# Side-chain changes in a minibinder against a Streptomyces DUF6415 protein

The target is a natural product biosynthesis protein of the DUF6415 family from Streptomyces, or possibly one domain of it.

Target sequence: MTTTPATQEPVRANTMRALCTRVLTPNTYRIPGGEVRETTALLHGYVRLLLGETGGVSQACTDAERLLSHGPGEGRLGAWIHMRALARVCRVLLIERQVRRQRNSAAAGRAPQDPDVVVKQ

The binder, a 75-residue minibinder, starts as: MTLREELKEKAPPGSLTEEQLDFIVLFHKFGFAGPGLDLSPEELERMKKDYYDDFVEELLKMIKMLAEEKKKAEQ

Predicted structure:
Amino acid sequence: MTTTPATQEPVRANTMRALCTRVLTPNTYRIPGGEVRETTALLHGYVRLLLGETGGVSQACTDAERLLSHGPGEGRLGAWIHMRALARVCRVLLIERQVRRQRNSAAAGRAPQDPDVVVKQ
Amino acid sequence: MTLREELKEKAPPGSLTEEQLDFIVLFHKFGFAGPGLDLSPEELERMKKDYYDDFVEELLKMIKMLAEEKKKAEQ
């Protein structure tokens, strides 16, 4: 049975982090254009989810919004640069999320719930 | 030395247009914004250096690869 996504599914922070790490690993300039496009689509979605959760108040959020509004540059070079920039911004947003969650948990005196689950607020 | 100057020096002649350079320079710095990270200045500079060096190395490799592909296609 094939599942057709009709609604946005929750995505774990560890899943997002792993993709960012893979994109920023050496020798990704050689990956095929189709894979770059697919990876860019995933990162685009992840960045949108993280922005929805945070409310958009840091420089990384500003960078993210600019990247989401820009298309990739021309050719393989432009697509690759855009993909990497999304990955870097996504990783920073994940770091900011983790820091925020640790501060909120410390202030409330309770352990974090499931820190890997990200939902739009 | 700026990223634009470094690319003009190290990339093969004619391998980049000014539009490509503008795009690279604009987007290479995204994802290094610091104030929300609660990092020391030293930690932030180390993170920027690590990512910048990796980016420039990979970028130059890609530019050289694309220039070679173009040269072969013109033969």

The site on the target is mostly helical and takes in P26 to Y29 and many residues from Q59 to V99. It mixes nonpolar and aromatic side chains, such as Y29, L67, L77, W80 and I81, with polar and charged ones, such as D63, H70, R76, H82, R84 and R88. The binder faces it with helix 2, helix 3 and the loop between them.

All structures and changes in binding described here are computed, not measured. Each trial makes one mutation in the binder and compares it with the parent, the best design so far.

1. What does K29Q do in helix 2? Predicted binding is unchanged, and the starting design remains the parent. Lysine only grazes the target's D63 and R88, and glutamine only grazes D63. With so little contact, the positive charge here seems to contribute little.

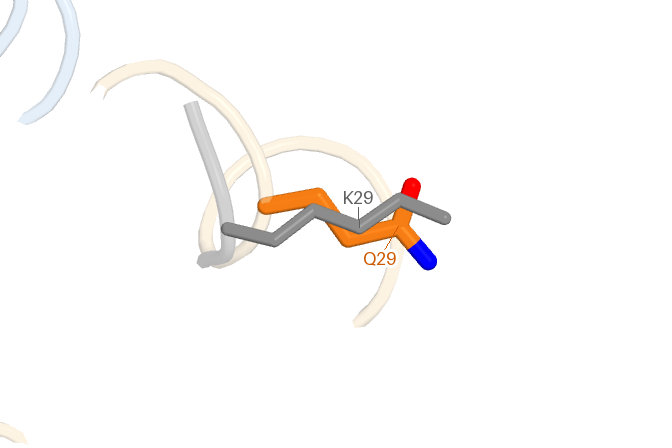
K29Q, with no target residue near enough to draw; close-ups show the old side chain in gray, the new one in orange and any target residues in blue. Each close-up shows one of several predicted models, with close polar atoms joined by dashes; the text goes by what most predictions agree on, which may be fewer bonds.

2. How does F27M, also in helix 2, fare? It ranks better and becomes the parent. Phenylalanine lies against the target's L67 and H70, while methionine keeps both and also reaches I81, H82 and A85. Backbone hydrogen bonds to the target's R88 and D63 are lost, so the closer fit of a flexible, unbranched side chain probably outweighs them.

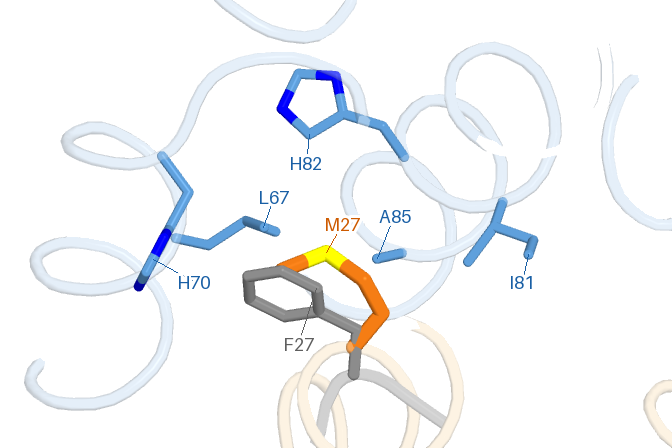
F27M with target residues L67, H70, I81, H82 and A85.

3. What happens with F30A, a turn further along helix 2? Predicted binding is reduced, so F30 stays. The ring spreads over the target's D63, R66, L67 and H70, whereas alanine reaches only L67. The likely cost is the surface left uncovered, which new contacts from the binder's loop do not appear to repay.

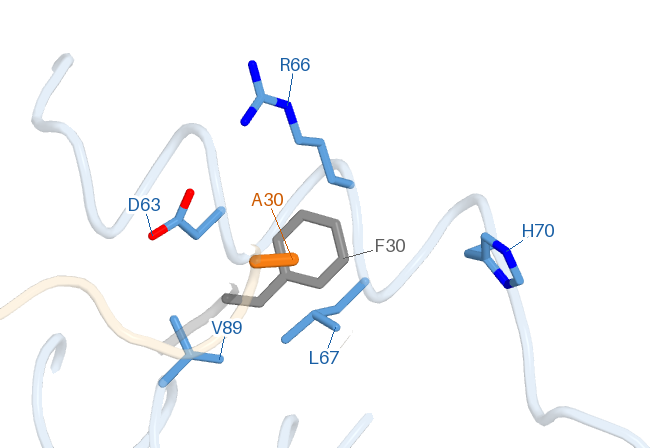
F30A with target residues D63, R66, L67, H70 and V89.

4. What is the effect of M27G? The design ranks far worse. Methionine fills the space among the target's L67, H70, I81, H82 and A85, but glycine hardly meets even I81 and A85. Removing the side chain probably leaves a gap, and glycine's flexible backbone may also destabilize helix 2.

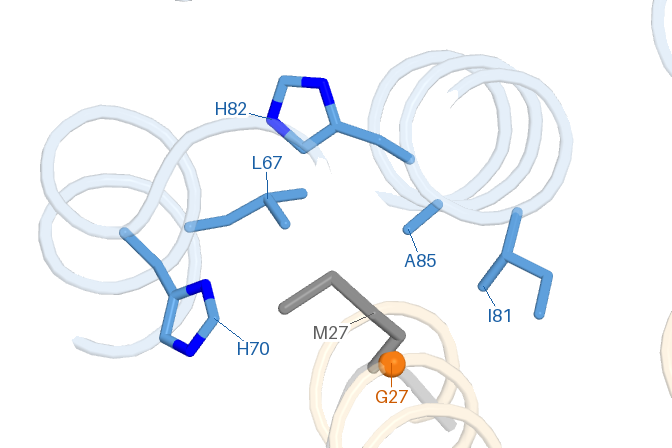
M27G with target residues L67, H70, I81, H82 and A85.

5. How does E58I in helix 3 compare with the parent? Predicted binding is greatly reduced. Glutamate rests against the target's P26, Y29 and W80 and makes a hydrogen bond to the backbone of N27. Isoleucine keeps P26 and W80 but loses Y29 and the hydrogen bond, which its hydrocarbon side chain cannot form. This suggests that the position needs both reach and a polar tip.

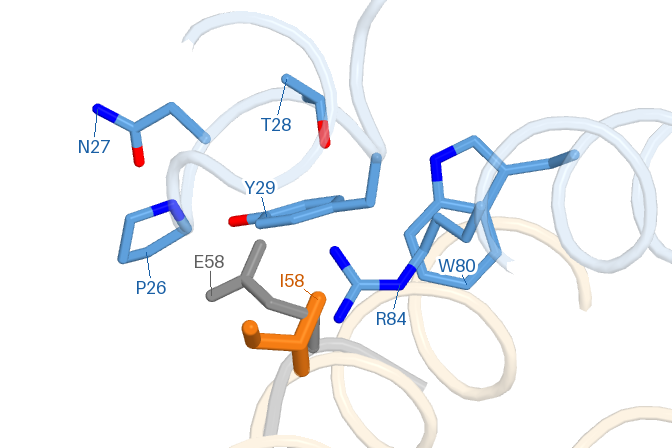
E58I with target residues P26 to Y29, W80 and R84.

6. What follows from F30Y, which adds a hydroxyl to the ring? It ranks far worse, and the binder shifts on the target. The ring leaves the target's R66, L67 and H70 for A60, R88, V89 and V92, and tyrosine forms a hydrogen bond to D63. Meanwhile the binder's F23 loses the target's G73, G78 and I81. The hydroxyl may be hard to accommodate in the old position, favoring an arrangement that is poorer overall.

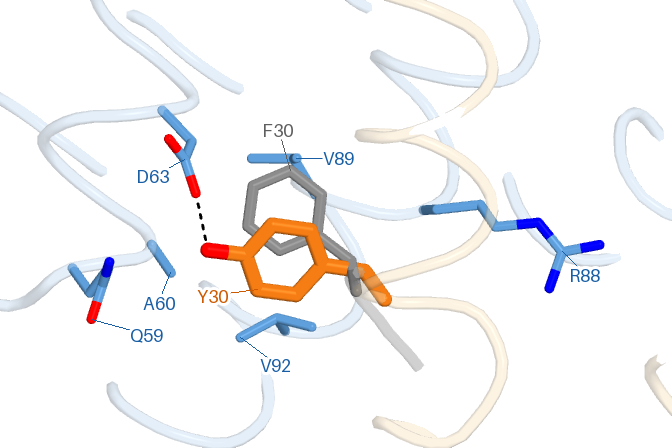
F30Y, with the old binder laid onto the new pose, and target residues Q59, A60, D63, R88, V89 and V92.

7. Where does M27L rank? It ranks worse than the parent, which keeps methionine. Leucine still meets the target's L67, I81, H82 and A85 but loses H70, while the binder's backbone gains hydrogen bonds to the target's R88. The two side chains are similar in size and both nonpolar, so leucine's shorter, branched shape is the likely drawback.

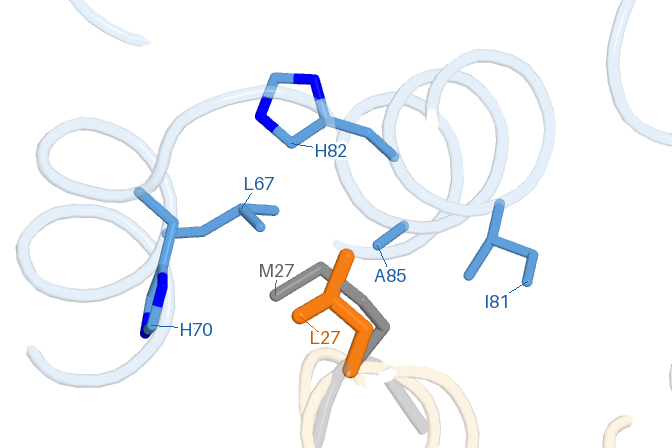
M27L with target residues L67, H70, I81, H82 and A85.

8. What does E58V do? It reduces predicted binding. Valine keeps contact with the target's P26, Y29 and W80 but cannot make the hydrogen bond to N27. Both nonpolar replacements lose that bond and both rank worse, which points to its value. The retained Y29 contact may be why valine costs less than isoleucine.

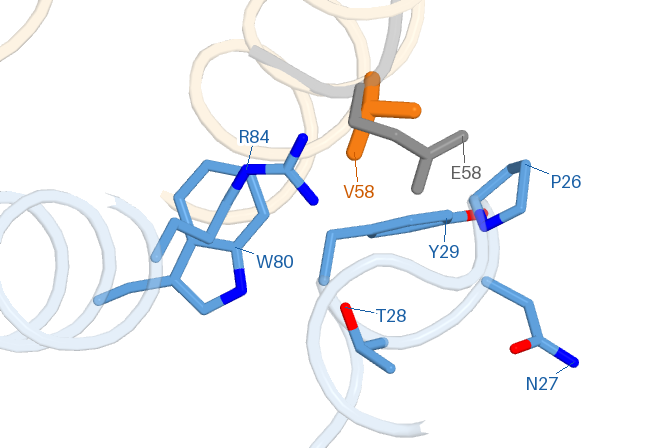
E58V with target residues P26 to Y29, W80 and R84.

9. How does the design respond to L66G, late in helix 3? Predicted binding is sharply reduced. Leucine sits against the target's R76 and L77, and glycine makes no lasting contact at all. New backbone hydrogen bonds from helix 2 do not rescue the design. Lost nonpolar contact and a less stable helix could both contribute.

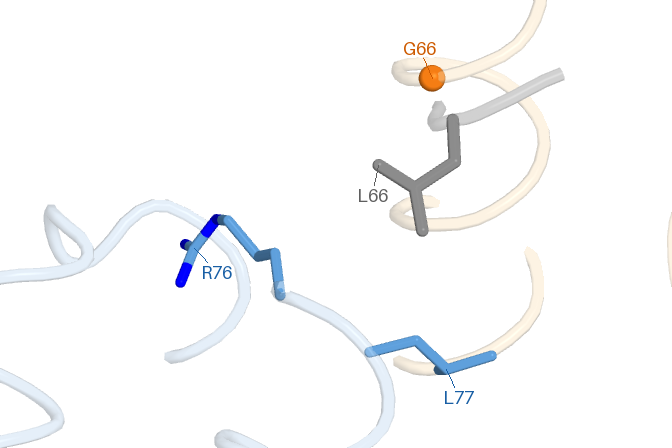
L66G with target residues R76 and L77.

10. What comes of M62S, a turn earlier in that helix? This variant ranks far worse. Methionine spans the target's Y29, R76, L77 and W80, linking separate stretches of the target chain, while serine meets only W80. A small polar side chain seems a poor match for this largely nonpolar and aromatic patch.

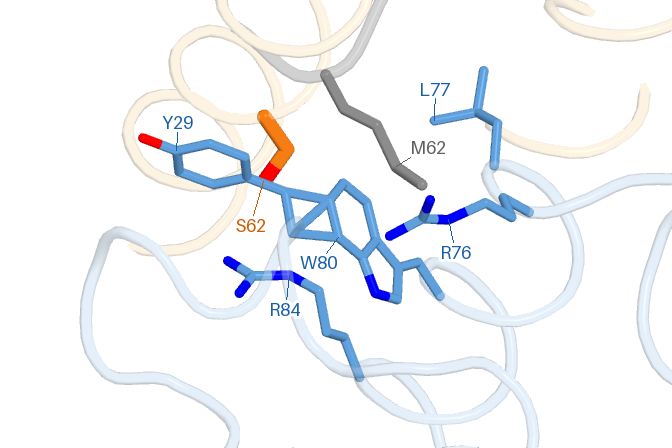
M62S with target residues Y29, R76, L77, W80 and R84.

11. What about M65R in helix 3? Predicted binding is unchanged, and M65 is retained. Both side chains lie against the target's Y29, so arginine's long hydrocarbon stem can probably stand in for methionine. A hydrogen bond also appears between the binder's K61 and the target's N27, with no evident gain.

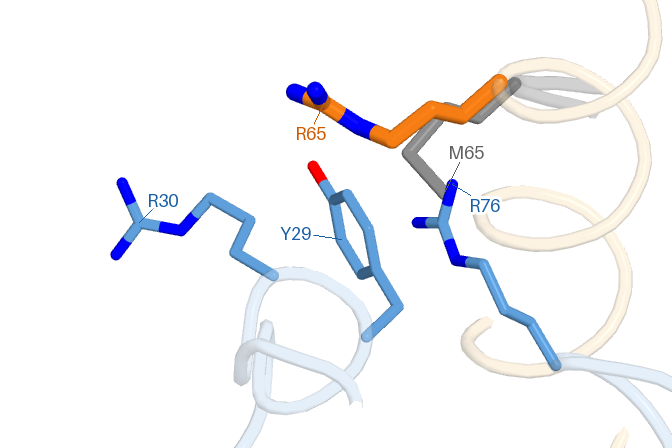
M65R with target residues Y29, R30 and R76.

12. How does L59T in helix 3 turn out? Predicted binding is improved, and the mutation joins F27M in the parent. Leucine touches the target's W80 and I81, and the smaller threonine only I81. Elsewhere the binder's D54 gains a salt bridge to the target's R84, and helix 2 rearranges its contacts with the target's H70 and H82. Threonine's own contacts do not explain the gain, though less bulk here may let the neighboring residues settle more favorably.

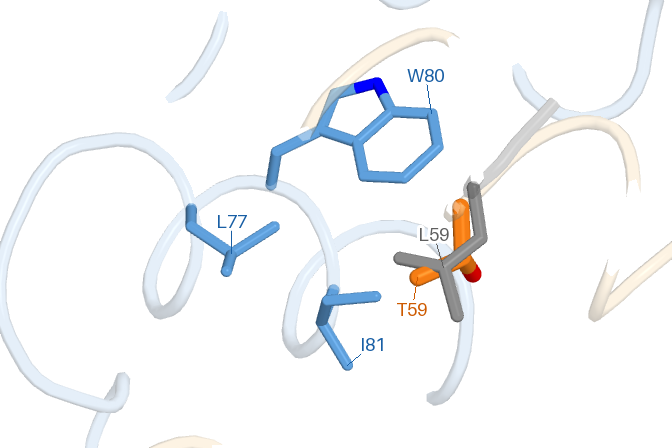
L59T with target residues L77, W80 and I81.

13. What does L37W do in the loop? It ranks level with the new parent and is not kept. Leucine touches the target's V99, whereas tryptophan lies along V92, I95 and E96. Broader contact brings no predicted advantage, perhaps because holding a large ring still on a loop has a cost of its own.

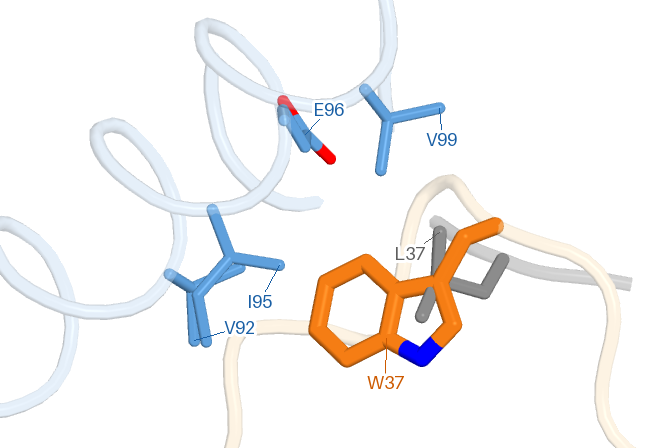
L37W with target residues V92, I95, E96 and V99.

14. And what of G36Q, next door in the loop? Predicted binding is unchanged, so glycine stays. It only brushes the target's E96, while glutamine makes fuller contact with S58 and E96. These polar groups at the edge of the site may gain little by trading water for each other.

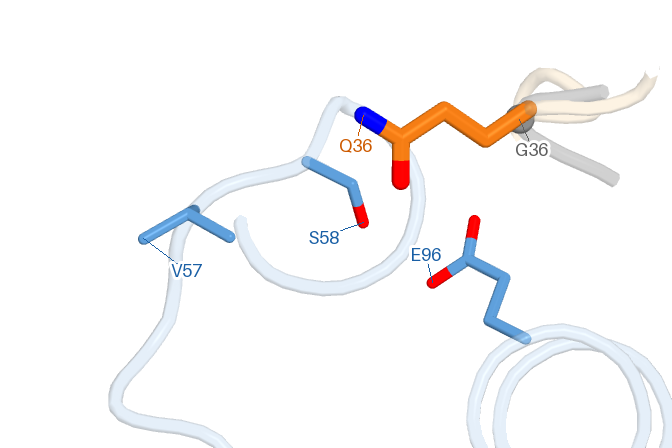
G36Q with target residues V57, S58 and E96.

15. How does A33P, at the start of the loop, compare? It ranks about the same and is not carried forward. Alanine rests on the target's A60, but proline has no consistent partner, and the binder's E58 also loses touch with the target's W80. The small contact at position 33 appears dispensable.

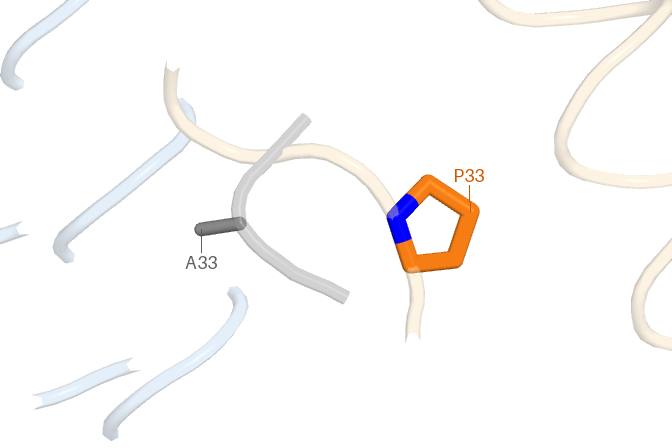
A33P, with the old binder laid onto the new pose and no target residue near enough to draw.

16. What happens when M27E puts a charge into helix 2? Predicted binding is unchanged, and methionine remains. Glutamate keeps the target's I81 and H82, gives up L67 and A85, and forms hydrogen bonds to H70 and H82. Bonding to the histidines plausibly offsets the lost nonpolar contact. Like methionine, glutamate has a slender, flexible stem, which phenylalanine, leucine and glycine lack.

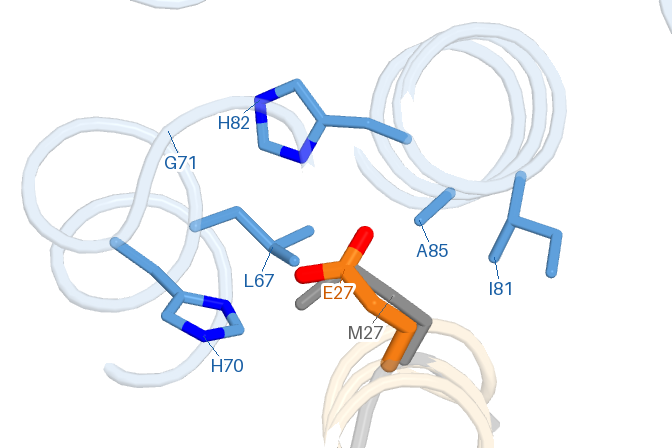
M27E with target residues L67, H70, G71, I81, H82 and A85.

17. What is the result of F32M at the end of helix 2? The ranking is about the same, and the parent stands. Phenylalanine only skims the target's V92, and methionine holds no contact. The binder's G36 gains a backbone hydrogen bond to the target's E96, but position 32 itself seems peripheral in this parent.

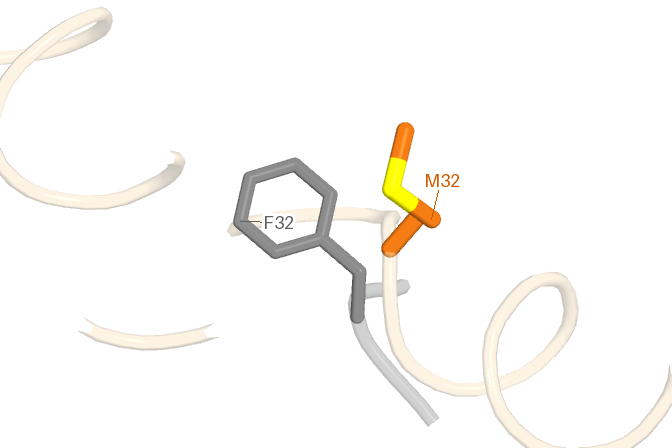
F32M, with no target residue near enough to draw.

18. How does F30N fare? It leaves predicted binding unchanged and is not adopted. In this parent the ring touches only the target's R66 and L67, and asparagine meets both. An aromatic ring therefore seems unnecessary if the side chain reaches them without moving the binder. Alanine and tyrosine were tested before L59T, so the comparison with them is indirect.

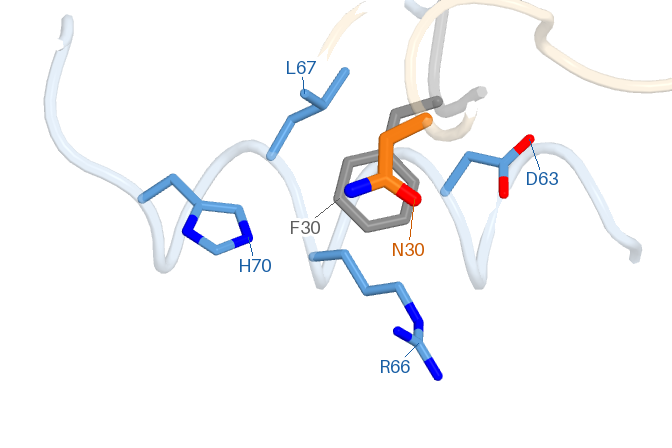
F30N with target residues D63, R66, L67 and H70.

19. What does I24M do in helix 2? The variant ranks alongside the parent, which keeps isoleucine. Either side chain lies against the target's I81, while nearby binder residues gain some contacts and lose others. This spot appears to accept nonpolar side chains of either shape.

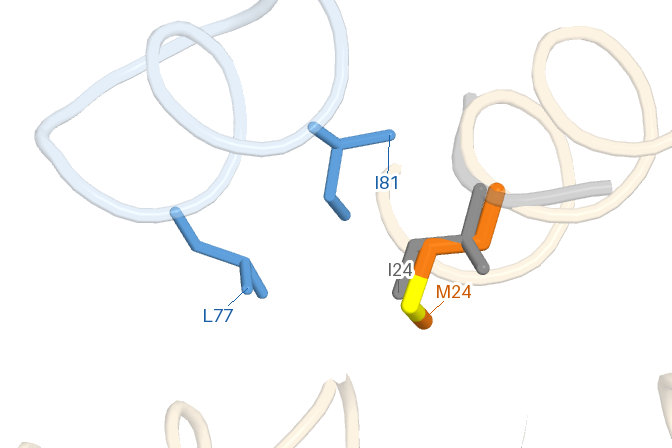
I24M with target residues L77 and I81.

The best design overall is that of trial 12, which carries F27M and L59T. It ranks far better than the start, and its interface is predicted with confidence.

Final sequence: MTLREELKEKAPPGSLTEEQLDFIVLMHKFGFAGPGLDLSPEELERMKKDYYDDFVEETLKMIKMLAEEKKKAEQ

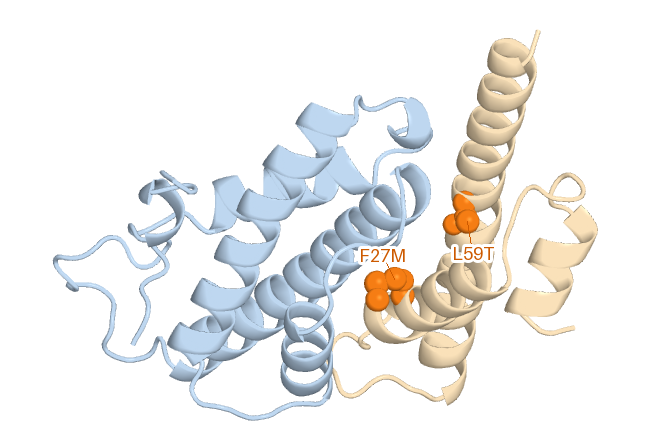
The whole final complex, with the target in pale blue, the binder in pale orange and the side chains changed by F27M and L59T as orange spheres.

On binder helix 2, the predictions favor a long, flexible side chain at position 27, beside the target's I81 and H82. Methionine serves through nonpolar contact, and glutamate does about as well with hydrogen bonds to the histidines. Position 30 appears to need enough reach for the target's R66 and L67, which phenylalanine and asparagine both provide.

On helix 3, they favor glutamate at 58 for its hydrogen bond to the target's N27 backbone, and threonine over leucine at 59. They also favor substantial nonpolar side chains, M62 and L66, over the patch formed by the target's Y29, R76, L77 and W80. The binder's F23 and its salt-bridging D54 and E69 also belong to the modelled interface, though no trial tests them.

The changes tried at binder positions 24, 29, 32 and 65 and in the loop make little predicted difference, even when they add contact. The predictions argue against cutting positions 27, 30, 62 or 66 down to very small residues, and against phenylalanine or leucine at 27, tyrosine at 30 and branched nonpolar side chains at 58.